Substitutions in a nanobody against cytidine deaminase

The target is cytidine deaminase: MNVSLDAKHRLIRLACEVRKHAYAPYSNYLVGAALLTKEGAIFSGCNVENASYGLTCCAERVAIFKAVSEKALEWLAMAIVTKDGGAPCGACRQVMNEFNSDLLVLLGDEKGNLLREMTLKQLLPDAFGPYNLNLTHGLNATT

The starting nanobody, numbered sequentially rather than by an antibody scheme, is: DVQLQASGGGSVQAGGSLRLSCVASQNISDFISVGWYRQVPGSQRERVALILDGEPVIAGSVEGRFTISRDNAKNSIYLQMNNLKPEDSAVYYCRAADVKSYWGQGTQVTVSS

The predicted pose of the binder on its target:
Amino acid sequence: MNVSLDAKHRLIRLACEVRKHAYAPYSNYLVGAALLTKEGAIFSGCNVENASYGLTCCAERVAIFKAVSEKALEWLAMAIVTKDGGAPCGACRQVMNEFNSDLLVLLGDEKGNLLREMTLKQLLPDAFGPYNLNLTHGLNATT
Amino acid sequence: DVQLQASGGGSVQAGGSLRLSCVASQNISDFISVGWYRQVPGSQRERVALILDGEPVIAGSVEGRFTISRDNAKNSIYLQMNNLKPEDSAVYYCRAADVKSYWGQGTQVTVSS
Repeated sequence: MNVSLDAKHRLIRLACEVRKHAYAPYSNYLVGAALLTKEGAIFSGCNVENASYGLTCCAERVAIFKAVSEKALEWLAMAIVTKDGGAPCGACRQVMNEFNSDLLVLLGDEKGNLLREMTLKQLLPDAFGPYNLNLTHGLNATT
Repeated sequence: DVQLQASGGGSVQAGGSLRLSCVASQNISDFISVGWYRQVPGSQRERVALILDGEPVIAGSVEGRFTISRDNAKNSIYLQMNNLKPEDSAVYYCRAADVKSYWGQGTQVTVSS
């Protein structure tokens, strides 16, 4: 299923809006994300920093956790908005890959420009995922 | 505030047809998805058919029997239901969604064997 240009710009605009809610007092780096699911809902999130930096939750993961919490497990596209259109970090790429290795990732800036489109496969080639574990579980299930 | 008004339900014998209509209070092009869900009492609401980003998405249980369409000029969403079966009996809700979902009041469909 292809995502239209209008839907891409809609996701970027929604990610821009939620980005304004980011809790980022330590980095001042505001990120917004908007996830379009096959159930026809959009889940948005912004980054939530913590003084213990390892506990920081990125915008992409916030949006994903909302979607999973509502059993929306099939995804079409994720828009990510930063000041200058930066790509998601490796941890967020791994979390996205858990659910859809063909996910369309849209990168935009704070002005609402759609700057780049990439698939998750392009962002995380040859990824480790559920397929690898299903093969492992099946080999040992009968013993 | 978005209002959705569903209509067209009723009683029909198995094998019959019904057409549901839903009129929105604003342009349906403002939503990433519009469509129909159904629910029997005590069960979870299930997706029947939707138009997602301009593409129809039909539940497997009704594929080949139900068709979804829309008329943007009339702010209306339609569900054509053919070859109805008793298991299609439910309250049918129209939905328009973006970040937030808006639901119609529902229209009862009852299919007798």

All structures here, and the effect of every substitution on binding, are computed predictions rather than measurements.

Predicted affinity with D98F declines sharply from that of the incumbent, the best design so far and here the starting nanobody. Binder D98, in CDR3, forms a salt bridge with R10 on a target helix and a backbone-to-backbone hydrogen bond with I42 on a target strand. With phenylalanine, the binder cannot be placed reliably. A rigid, uncharged ring may fit this site poorly.

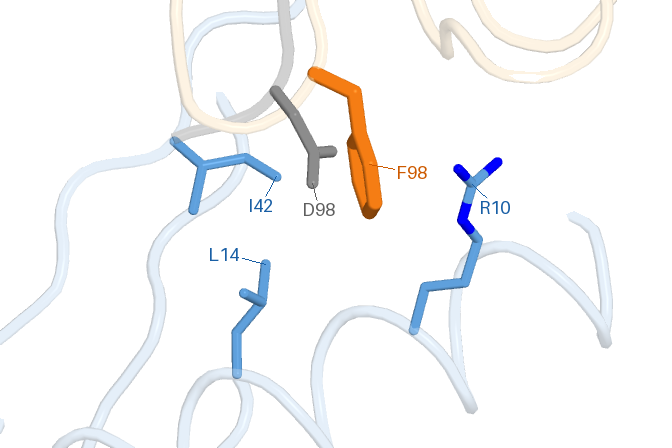
D98F, with the old side chain gray, the new one orange and target R10, L14 and I42 blue. These views use one predicted model apiece and draw its polar contacts as dashes; the discussion ignores those that don't recur across predictions.

Judged against the incumbent, D98I confers greatly diminished predicted binding. Isoleucine cannot pair with the charge of target R10, and its branch next to the backbone may disturb the hydrogen bond to target I42. No dependable complex emerges to test either idea.

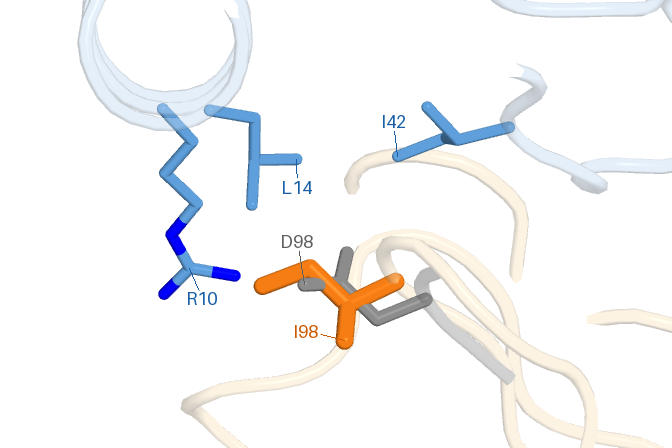
D98I beside target R10, L14 and I42.

Grafting F31H onto the incumbent greatly loosens its modelled grip. Binder F31, in CDR1, only grazes target R10, and histidine finds no stable contact. Elsewhere, binder I32 leaves target A7, and binder S33 and R47 lose hydrogen bonds to the target backbone at G40 and K38. Binder S33 and L50 gain contacts with target E39, and binder D98 packs against R10. Phenylalanine may therefore help position its loop.

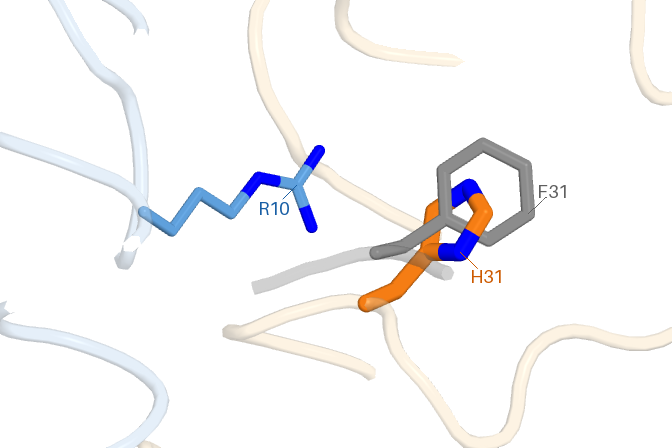
F31H beside target R10.

For I32N, predicted affinity falls far below the incumbent's. Binder I32 nestles among target A7, R10, L36 and I42, bridging helix and strands. Polar asparagine is probably a poor match for this largely hydrophobic patch, though its contacts remain uncertain.

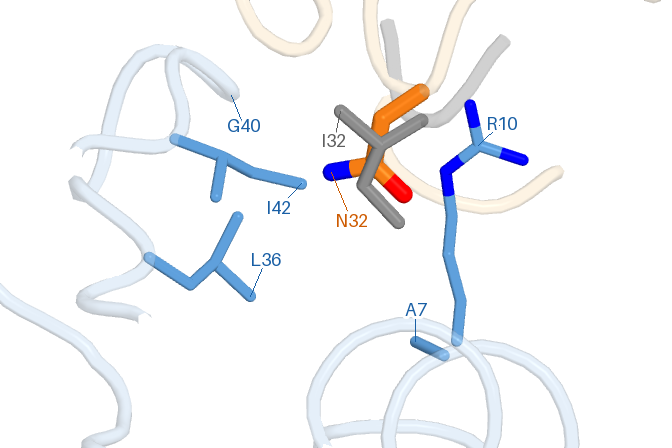
I32N among target A7, R10, L36, G40 and I42.

Compared with the incumbent, R95I gives much weaker predicted binding. Binder R95, in CDR3, donates a hydrogen bond to the backbone of target loop residue E39. An isoleucine side chain has neither the reach nor a donor, which may explain why no convincing complex forms.

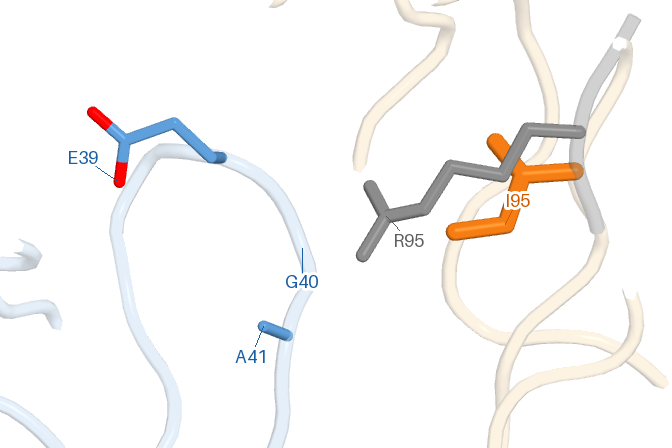
R95I near target E39, G40 and A41.

Adding V99T improves the incumbent's modelled grip, and the substitution is carried forward. Threonine rests against target L14 and I42 as valine does, while binder D53 stops packing against target S4. A hydroxyl in place of a methyl keeps the shape and adds polarity, but the contacts do not explain the gain.

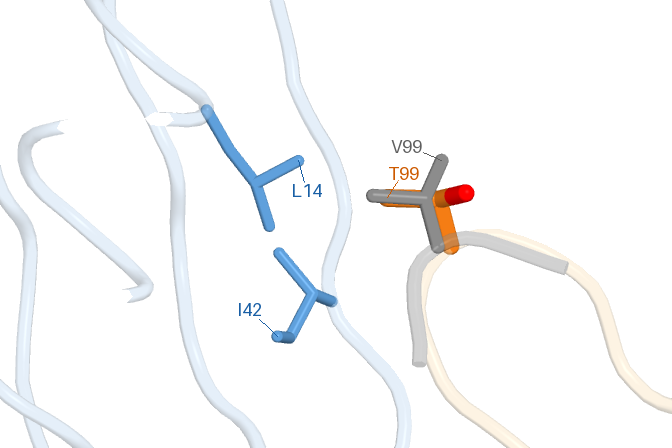
V99T beside target L14 and I42.

Predicted affinity with L52I drops steeply from that of the new incumbent. Binder L52, in CDR2, lies against target K38 and G40. Isoleucine touches target M1, E39 and G40 instead, and binder S33 loses its hydrogen bond to G40. Moving the branch point seems to shift how the binder sits on this turn.

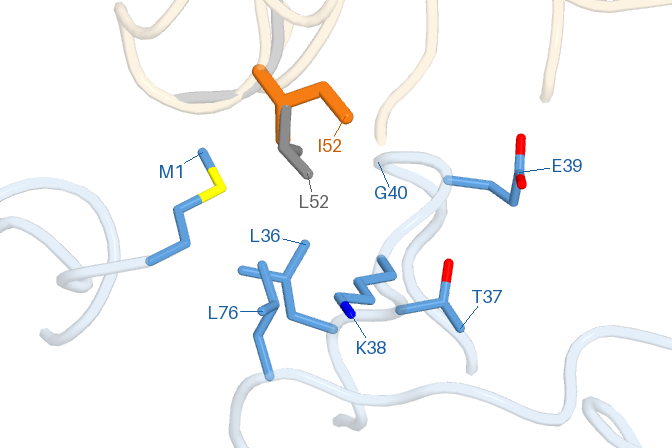
L52I with target M1, K38, E39, G40 and their neighbors.

Judged against the incumbent, L52F confers far poorer predicted binding. Leucine's packing against target K38 and G40 gives way to an uncertain arrangement, perhaps because the flat ring needs more room.

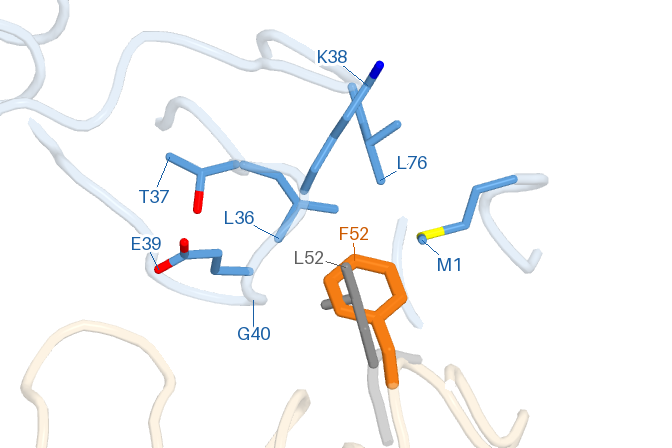
L52F with target M1, K38, G40, L76 and their neighbors.

Grafting on L52S greatly loosens the modelled grip and leaves the binder's placement unclear. Small, polar serine probably cannot cover the surface that leucine meets at target K38 and G40.

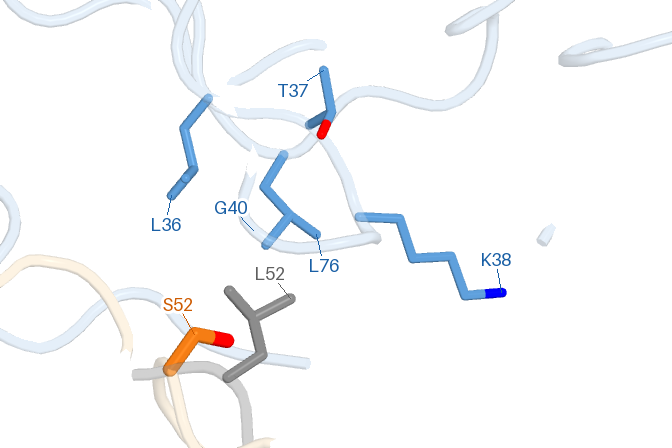
L52S near target L36, T37, K38, G40 and L76.

For D98L, predicted affinity is about level with the incumbent's, so aspartate stays. Leucine gives up the salt bridge to target R10, and binder I32 also loses touch with R10. However, leucine keeps the backbone bond to target I42 and adds packing against target L14. Hydrophobic contact of a suitable shape can apparently offset the lost charge pair. Phenylalanine and isoleucine were tried before V99T, so shape may not be the whole difference.

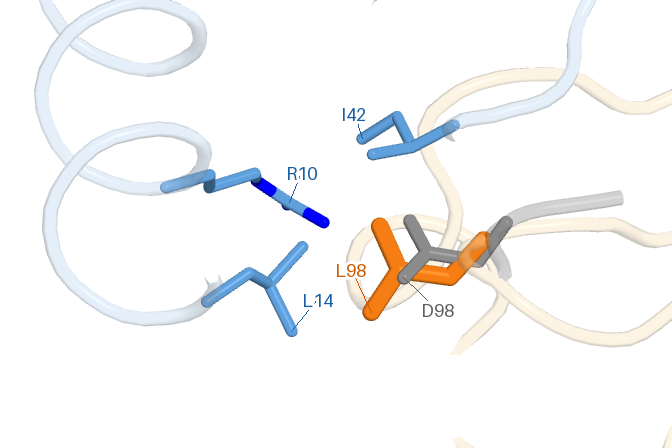
D98L beside target R10, L14 and I42.

Relative to the incumbent, L52R greatly diminishes predicted binding, with no trustworthy complex to inspect. Arginine is longer than leucine and brings positive charge near target K38, and either feature could spoil the packing there.

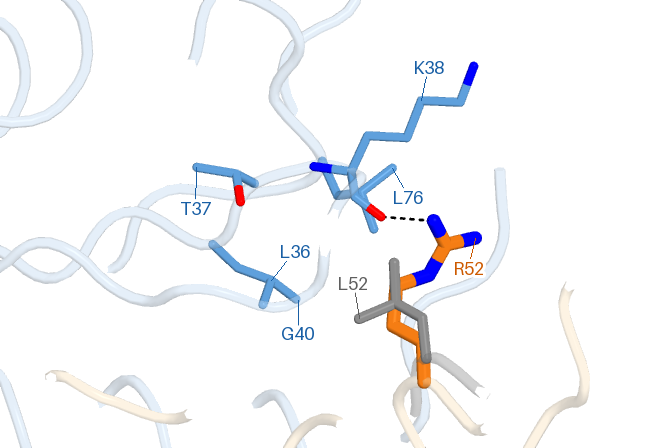
L52R near target L36, T37, K38, G40 and L76.

Introducing S33Q severely weakens the incumbent's modelled grip. Binder S33 sits against target G40 and hydrogen bonds to its backbone. Glycine allows a close approach, which probably leaves little room for glutamine, although the new arrangement is unresolved.

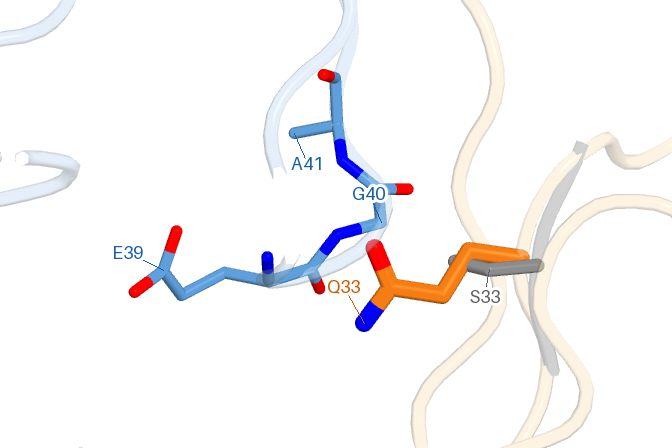
S33Q laid onto the earlier design's pose, with target E39, G40 and A41.

Predicted affinity with L50I declines from the incumbent's. Either side chain at this CDR2 position only brushes target K38 and E39, but with isoleucine, binder S33 loses its hydrogen bond to target G40. The cost appears to be indirect.

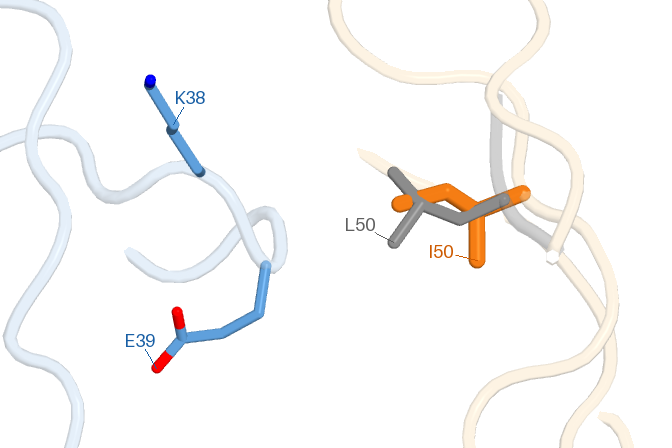
L50I beside target K38 and E39.

Judged against the incumbent, F31M confers much weaker predicted binding. Methionine, like phenylalanine, scarcely reaches target R10. Binder L50 gains packing against target E39, but binder I32 leaves R10, and target G40 loses both its hydrogen bond with binder S33 and its contact with binder L52. This again suggests that F31 holds its neighbors in place.

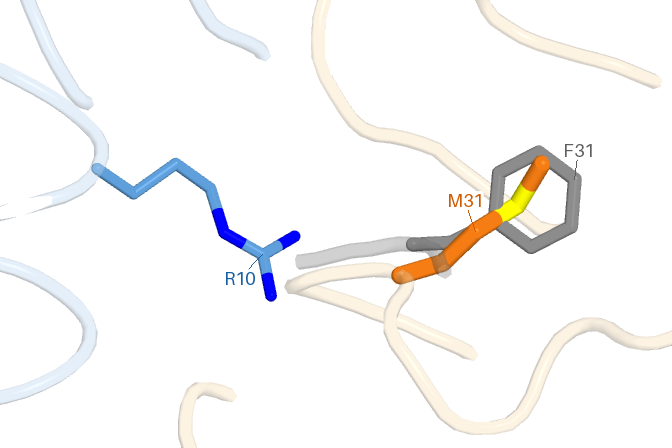
F31M beside target R10.

Grafting S33T onto the incumbent greatly loosens its expected grip, and the binder finds no reliable position. Threonine retains a hydroxyl like the one serine offers target G40, so even an added methyl may be too much bulk here.

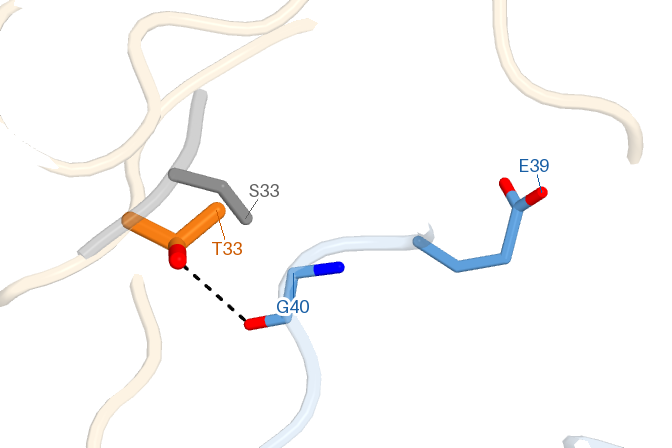
S33T beside target E39 and G40.

For D98N, predicted affinity falls below the incumbent's. Asparagine keeps the backbone bond to target I42 but loses the salt bridge to target R10, and binder I32 also parts from R10. Unlike leucine, it gains no packing against target L14, so the loss seems to go uncompensated.

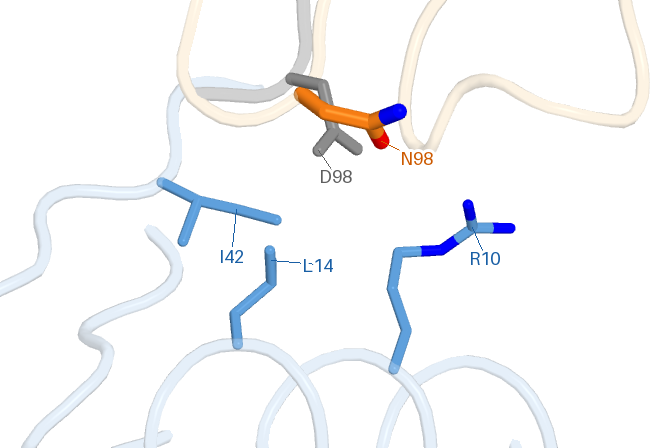
D98N beside target R10, L14 and I42.

Compared with the incumbent, D98E confers improved predicted binding and is carried forward alongside V99T. Glutamate preserves the salt bridge to target R10 and the backbone bond to target I42, while adding packing against target R10 and L14. Its extra methylene plausibly lets it combine aspartate's charge pairing with some of leucine's nonpolar contact.

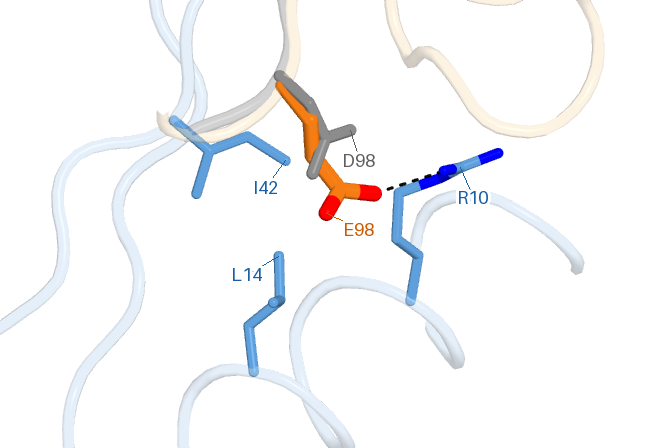
D98E beside target R10, L14 and I42.

Adding E55N leaves the incumbent's modelled grip essentially unchanged, and the substitution is not kept. Both side chains at this CDR2 position lie against target M1, suggesting that the charge matters little.

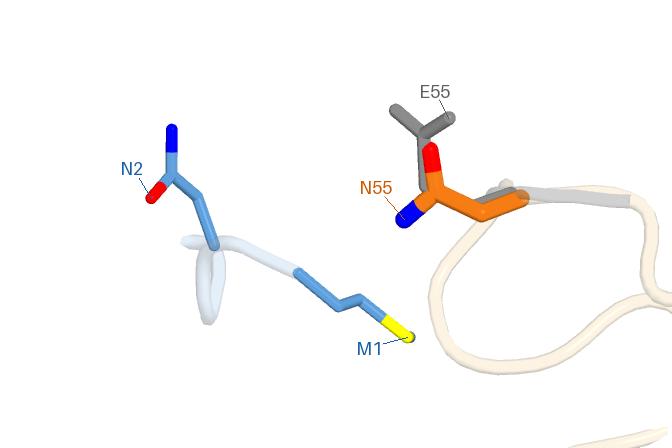
E55N beside target M1 and N2.

The best design overall is V99T+D98E, which has a confidently modelled interface and far better predicted binding than the start: DVQLQASGGGSVQAGGSLRLSCVASQNISDFISVGWYRQVPGSQRERVALILDGEPVIAGSVEGRFTISRDNAKNSIYLQMNNLKPEDSAVYYCRAAETKSYWGQGTQVTVSS

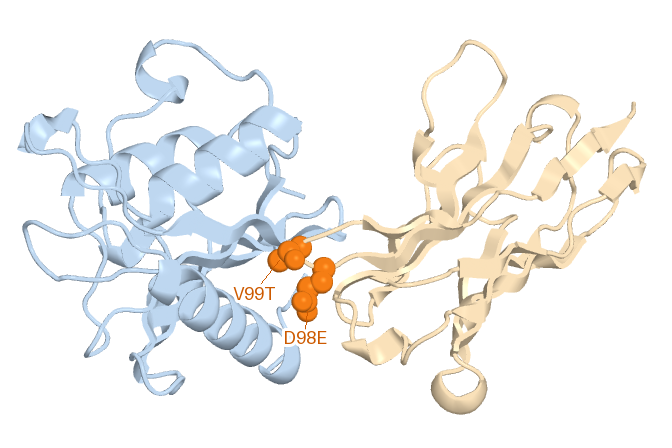
The final complex, with the target pale blue, the binder pale orange and the side chains from V99T+D98E as orange spheres.

Against this target, the predictions favor a binder that covers the patch around target R10, L14, L36 and I42 while hydrogen bonding to the target backbone at E39, G40 and I42. On the binder, they favor hydrophobic isoleucine at 32, threonine over valine at 99, and glutamate at 98, an acid long enough to pair with target R10 and also reach L14. Neutral leucine at 98 only matches aspartate, while asparagine, isoleucine and phenylalanine do worse.

Around target K38 to G40, the predictions favor a close fit from the binder: small serine at 33, leucines at 50 and 52, and a long donor such as arginine at 95. Binder F31 is worth keeping despite its minimal contact, whereas position 55 tolerates asparagine. The predictions argue against adding bulk at 33, making 32 polar, shortening 95 to a nonpolar residue or reshaping either leucine, since even conservative substitutions can cost the hydrogen bond between binder S33 and target G40.